Target, the Activator of Hsp90 ATPase homolog 1-like protein from Chryseobacterium taklimakanense: MPLLNFETEINATREKVWDTLWQEESFKAWAPTLNCSYYEGNFQQDSKIYFFGEDRNGMYSFVEKNIPEKEMKFQHLGWINDGEESPQDWENSWETYLLEESSNGTQLKIEVNALDEFADFFSSNYPNMIQKVKELAES

Starting nanobody binder, numbered sequentially: QWQLVESGGGLVQAGGSLRLSCTASGFTIRNFIYGWYRQTAGNEREWVAFISPNGIPKYADSVKGRFTISRDNAKNTVYLQMNSLKPEDTAVYYCAAQDIFTFKKSWGQGTPVTVSS

Predicted complex (target, then binder):
């Protein structure tokens, strides 16, 4: 499993970047960069969160950490097929979104412990996603 | 574009067995969740079974213990072994493939199955 990293400095507060990432309206603005259209759930720590593309197909994850304005960590669990969970034996597949104060705003870091078959997807798409988040947060 | 072609449908007596096949062509197959769906006249398609890229199956409650989904990646083929068939299993059976990156589904044309009492 490759460990992948993506980061950018954002000229906005940690609160603004956090809200850009996880509030429903802004999520819907940046998530299509990853073929995701919406979520169901509230990101509570120790709960499931459901990420959908079109229709009711997508993936779901366990929220391992939710430390407001600092860290959101997902343990990936499996697929959703027509609203039905399809659990996978994905041992240690995770991603985390880290926010730190910087002199000019917020440093956003995204770390992904990627399944081998997904490494190219992350490398190809996450740079565009993080740039879209930056643009939304700075507007 | 890829194609999904189902085969193996037909007429069978209650208590009998059929094996459906679905062959994919076009793309390398590791990137898809395959499934079987069925549809009776006047109703929406319902899922029957799914199988993940690494071979993990899931079944609808109505078919657990009677149906088995499997995949052969070398042959680009997904199977549905249907045992202990009941008249209620009568439907057109469809193969589907869901892209694991885009979540979009592609469908086969269907193969009819009739289970007579």

All structures and binding effects reported here are computed predictions, not measurements.

## Step 1: N54S

The N54S variant is predicted to associate more readily than the starting design and becomes the incumbent. In the binder's CDR2, Asn54 has no stable target contact, while Ser54 only grazes target Gln88. So marginal a contact does not explain the gain.

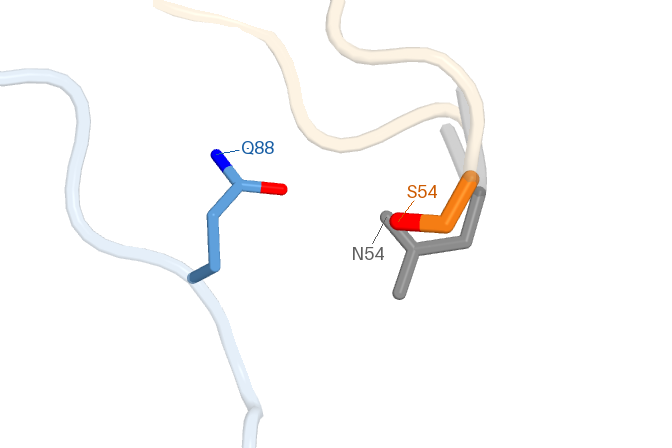
N54S near target Gln88, with the old side chain gray, the new one orange and target residues blue. Dashes in these pictures mark polar contacts in a single prediction; the text follows the consensus of the predictions, so the two can differ.

## Step 2: Y34M

Y34M gives tighter modelled binding than the incumbent and is carried forward. Neither tyrosine nor methionine at this CDR1 position makes a lasting target contact, so the benefit may arise within the nanobody itself.

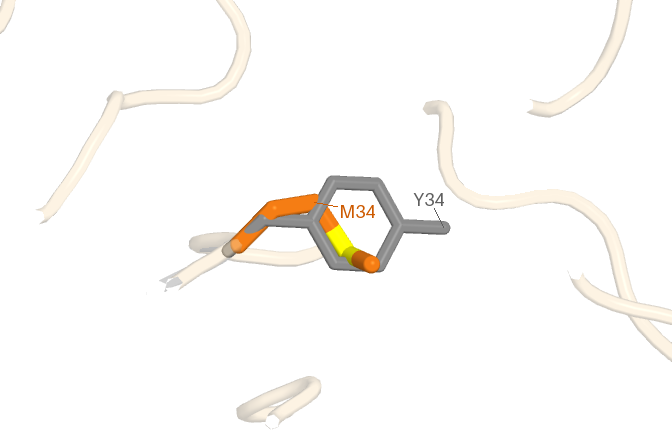
Y34M, with no target residue close enough to draw.

## Step 3: F103Y

F103Y is expected to make a much poorer binder than the incumbent and is rejected. In CDR3, Phe103 rests against target Asn57, Gly58 and Trp79. Tyrosine keeps the first two and adds target Gly53, but loses Trp79. Accommodating the polar hydroxyl may pull the ring away from this aromatic partner.

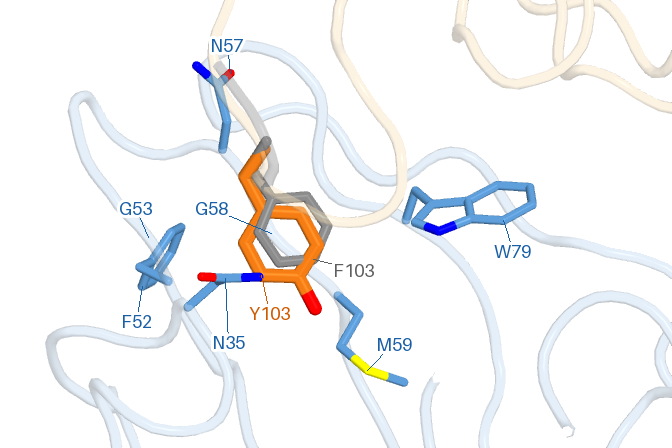
F103Y among target residues including Gly53, Asn57, Gly58 and Trp79.

## Step 4: K104E

The K104E variant is computed to associate far less readily than the incumbent and is dropped. Lys104 in CDR3 only brushes target Glu54, yet with glutamate the binder cannot be placed reliably. Repulsion between the two acidic side chains is a plausible cause.

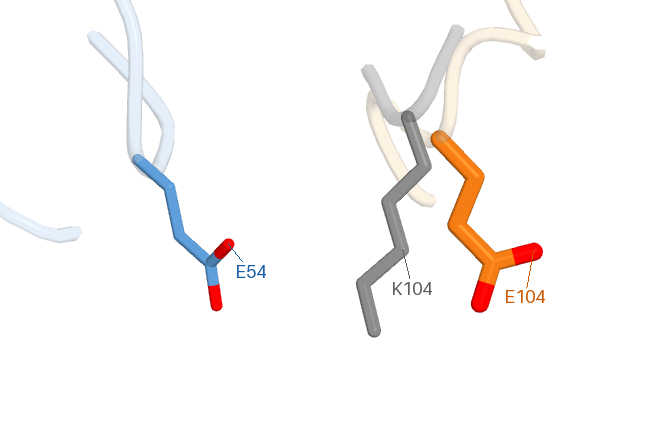
K104E near target Glu54, with the variant overlaid on the incumbent's pose.

## Step 5: F101Y

Predicted binding with F101Y is much looser, so the incumbent stands. Phe101 in CDR3 packs against target helix residues Phe118 and Phe121, and its backbone hydrogen-bonds to target Asn35. Tyrosine retains Asn35 and Phe121 but loses Phe118, suggesting that its hydroxyl suits this hydrophobic patch poorly.

The binder also shifts. Its CDR3 gains contacts with target Trp79 and Asn81, but its Ile33 and Phe50 leave Asn81, and its Trp47 leaves target Glu84.

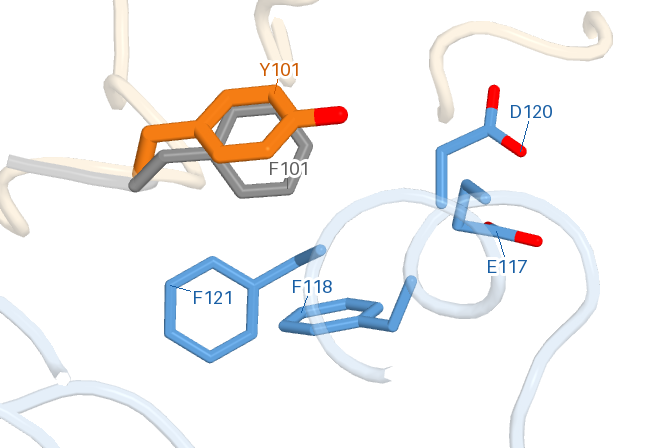
F101Y beside target Glu117, Phe118, Asp120 and Phe121.

## Step 6: T102A

T102A yields a far poorer predicted binder than the incumbent and is not kept. Thr102 in CDR3 makes only glancing contact with target Asn35, but the alanine variant has no well-defined binding position. That contact hardly accounts for the loss; the β-branched threonine may instead help shape the loop.

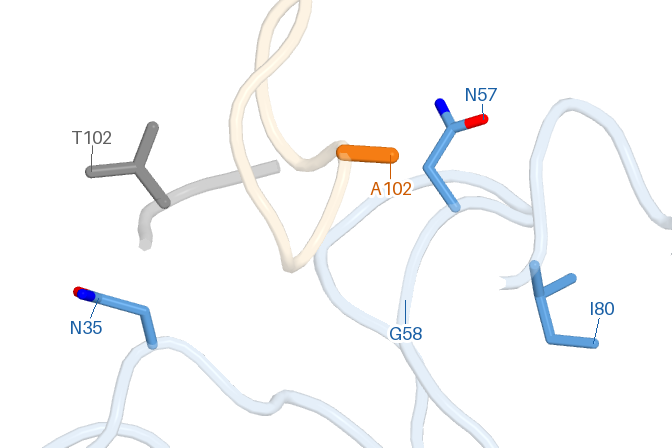
T102A overlaid on the incumbent's pose, with target Asn35, Asn57, Gly58 and Ile80.

## Step 7: F101H

The F101H variant is modelled as associating much less readily than the incumbent and is discarded. Histidine preserves the contacts with target Asn35 and Phe121 but not Phe118. The binder moves, gaining CDR3 contacts with target Met59, Trp79 and Glu117 while its Ile33, Trp47 and Phe50 lose the same packing as in step 5. A smaller, more polar ring appears unable to replace phenylalanine.

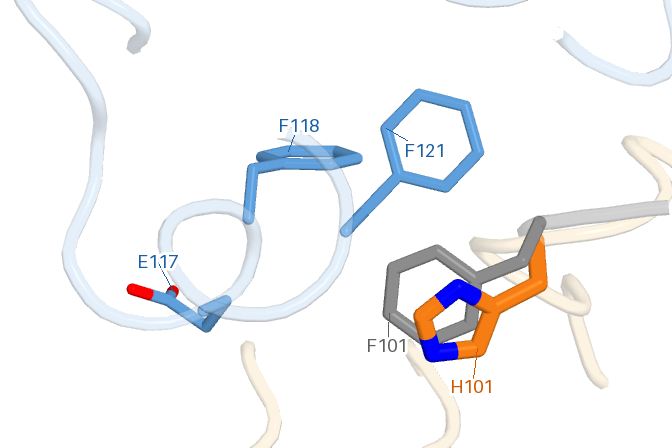
F101H beside target Glu117, Phe118 and Phe121.

## Step 8: F101Q

Computed binding with F101Q is far looser, and the incumbent remains. Glutamine also keeps target Asn35 and Phe121 while losing Phe118. The pose again shifts, trading packing by binder Ile33, Trp47 and Phe50 for new CDR3 contacts. The backbone hydrogen bond survives all three polar replacements, which points to side-chain packing as the source of the penalty.

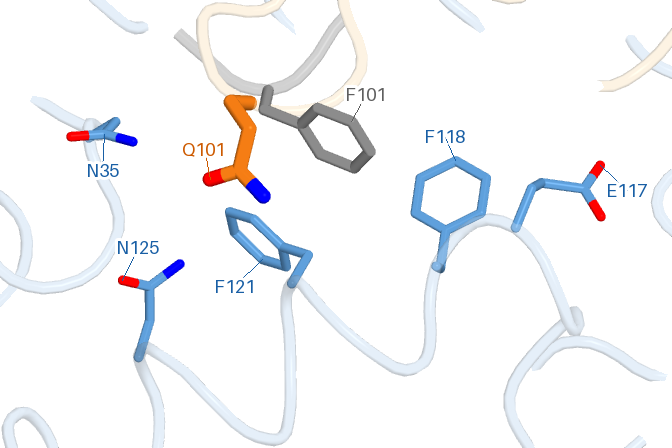
F101Q with target Asn35, Glu117, Phe118, Phe121 and Asn125.

## Step 9: K58E

K58E is expected to make a poorer binder than the incumbent and is rejected. Lys58 in CDR2 forms a salt bridge with target Glu84, and both packs against target Glu85 and hydrogen-bonds to its backbone. Glutamate exchanges all of this for packing on target Ser86. The lost salt bridge, along with a negative charge beside an acidic strand, probably explains the decline.

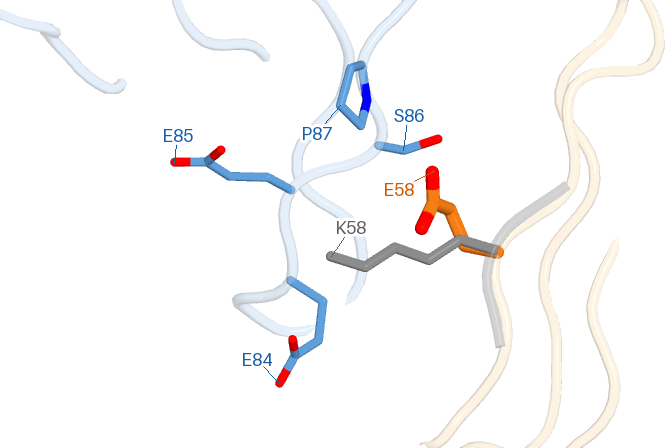
K58E alongside target Glu84, Glu85, Ser86 and Pro87.

## Step 10: K58Y

The K58Y variant is predicted to associate far less readily than the incumbent and is set aside. Whereas lysine engages target Glu84 and Glu85, tyrosine leaves the binder without a dependable pose. A bulky neutral ring may fit poorly against this strand, though no contacts show why it fares worse than glutamate.

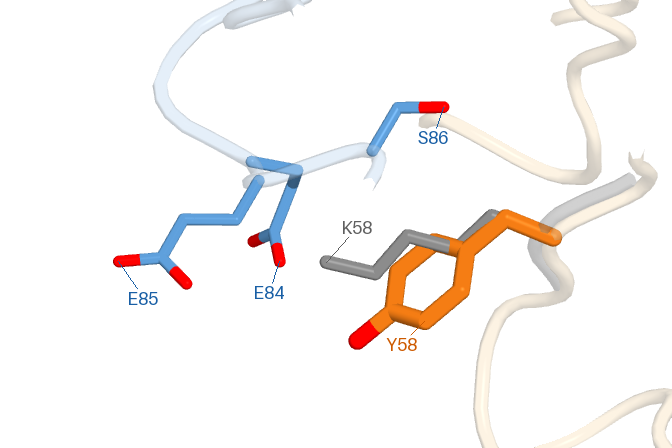
K58Y alongside target Glu84, Glu85 and Ser86.

## Step 11: T102N

T102N gives much looser modelled binding than the incumbent and is dropped. Threonine lightly touches target Asn35, while with asparagine the binder's placement is uncertain. Polarity alone therefore seems insufficient here, consistent with a role for threonine's shape.

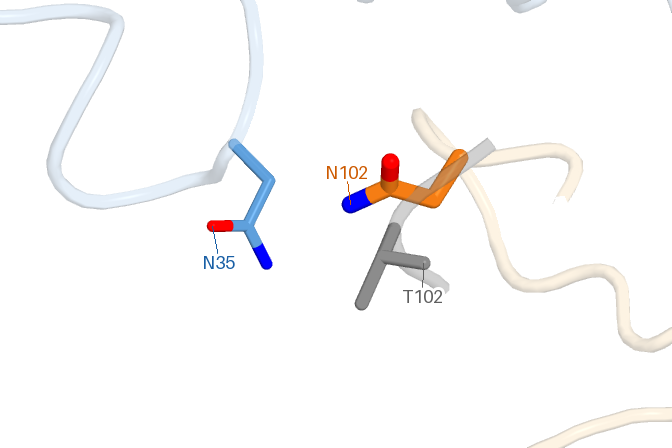
T102N near target Asn35.

## Step 12: S54R

S54R yields a better predicted binder than the incumbent and is carried forward. Serine only skims target Gln88, whereas arginine forms salt bridges with target Asp89 and Glu117 and lies against target Trp90. Its length and positive charge probably let it use an acidic site beyond serine's reach.

Elsewhere, binder Tyr37 gains a hydrogen bond and binder Lys105 a salt bridge, both with target Asp82, and binder Ile56 packs against Asp89. Binder Lys58 loses its salt bridge with target Glu84.

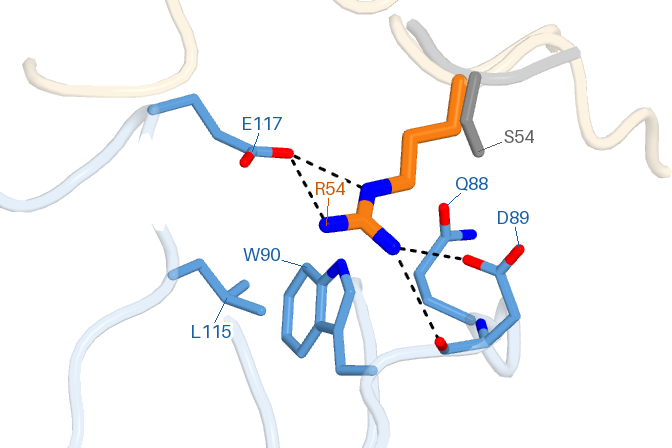
S54R with target Gln88, Asp89, Trp90, Leu115 and Glu117.

## Step 13: F101I

The F101I variant is computed to associate less readily than the incumbent and is not adopted. Isoleucine keeps all three target partners: Asn35, Phe118 and Phe121. Its hydrophobicity may explain why the penalty is milder than for the polar replacements. The contacts do not explain the remaining loss, although a flat ring may fit the two target phenylalanines more closely.

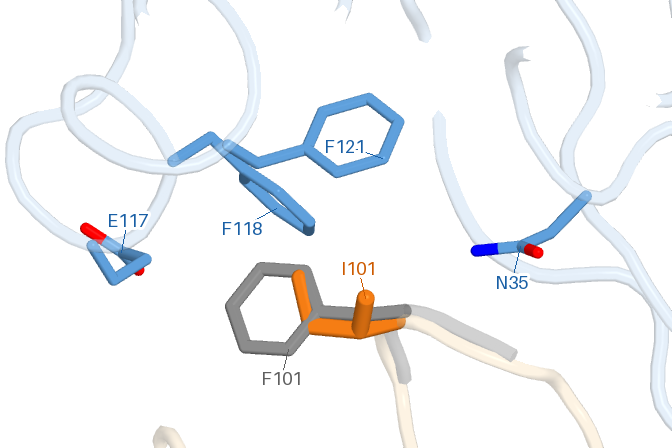
F101I with target Asn35, Glu117, Phe118 and Phe121.

## Step 14: I33H

Predicted binding with I33H is far looser, so the incumbent is retained. Ile33 in CDR1 sits against target Trp79 and Asn81, while histidine scarcely reaches target Trp79 and Gln88. The binder shifts and gains CDR3 contacts, but its Tyr37 loses target Asp82 and its Phe50 loses target Asn81. Compact hydrophobic packing at position 33 appears to help seat these neighbouring residues.

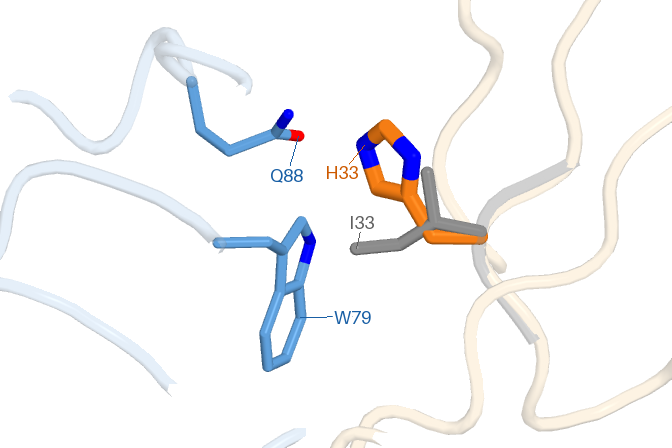
I33H near target Trp79 and Gln88, with the incumbent overlaid on the new pose.

## Step 15: T102N

T102N, now in the binder carrying Arg54, is expected to bind much more poorly than the incumbent and is again rejected. In place of threonine's faint contact with target Asn35, asparagine hydrogen-bonds with target Gly58, Ile80 and Asn81 and packs against target Gly58 and Trp79.

These contacts come with a shifted pose, in which binder Ile100 and Phe101 gain interactions but binder Ile33 loses Asn81 and binder Tyr37 loses target Asp82. Richer local contacts apparently do not compensate for disturbing the wider interface.

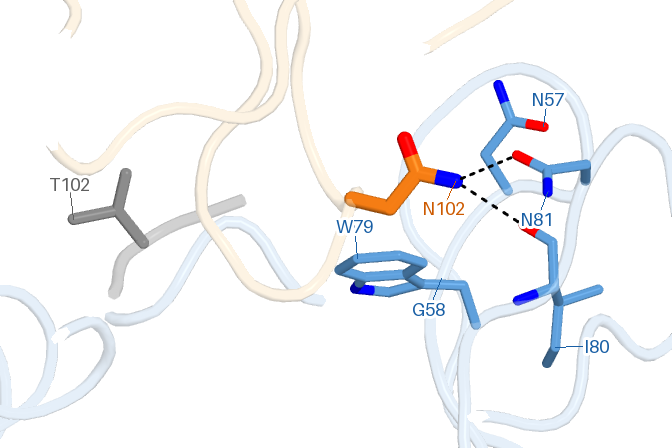
T102N with target Asn57, Gly58, Trp79, Ile80 and Asn81, the incumbent overlaid on the new pose.

## Step 16: K58E

With Arg54 present, the K58E variant is predicted to associate about as readily as the incumbent, which is kept. Glutamate loses lysine's hydrogen bond and packing with target Glu85 but retains target Ser86. Unlike in step 9, binder Lys58 has no salt bridge with target Glu84 to lose, which may explain why the same substitution is now tolerated.

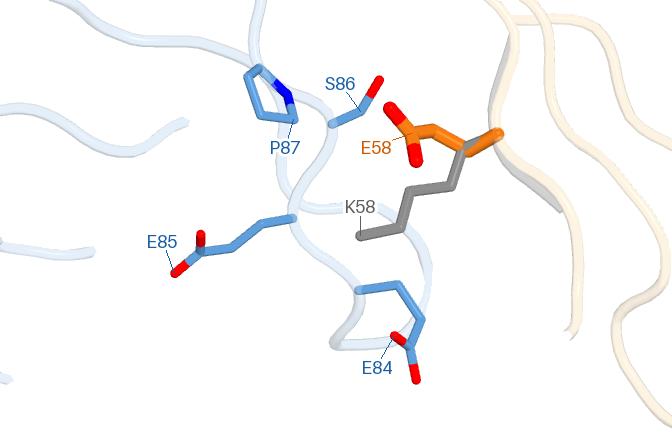
K58E next to target Glu84, Glu85, Ser86 and Pro87.

## Final design and target preferences

The best design carries Y34M and N54R, the latter by way of serine. It is predicted to bind far better than the start, with a confidently modelled interface.

Final sequence: QWQLVESGGGLVQAGGSLRLSCTASGFTIRNFIMGWYRQTAGNEREWVAFISPRGIPKYADSVKGRFTISRDNAKNTVYLQMNSLKPEDTAVYYCAAQDIFTFKKSWGQGTPVTVSS

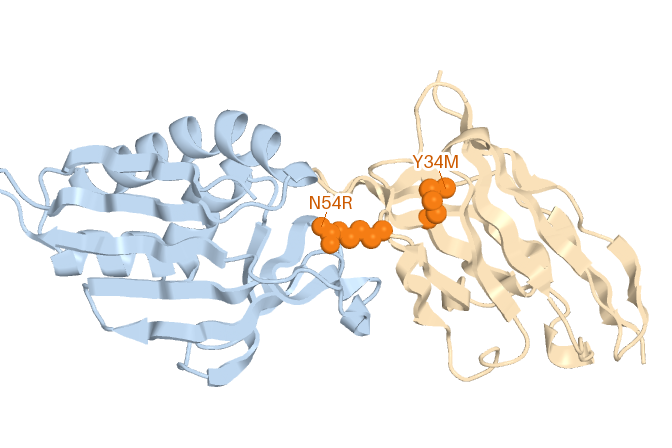
The final complex, with the target pale blue, the binder pale orange and side chains that differ from the start as orange spheres.

The predictions favor hydrophobic side chains against the target's aromatic residues: binder Phe101 on target Phe118 and Phe121, and binder Ile33 and Phe103 on target Trp79. Binder Ile100, which is not varied, spans Trp79 and Phe118. Away from direct contact, methionine is preferred to tyrosine at binder position 34.

Near the target's acidic residues, they favor positive charge, especially binder Arg54 reaching target Asp89 and Glu117. Binder Lys105 and Tyr37 engage target Asp82, though neither is tested by substitution. Lysine at binder position 58 is preferred to glutamate when it pairs with target Glu84.

The predictions disfavor more polar side chains at binder positions 33, 101 and 103, tyrosine at 58, glutamate at 104, and alanine or asparagine at 102. Binder Thr102 and Lys104 are best retained even though they hardly touch the target.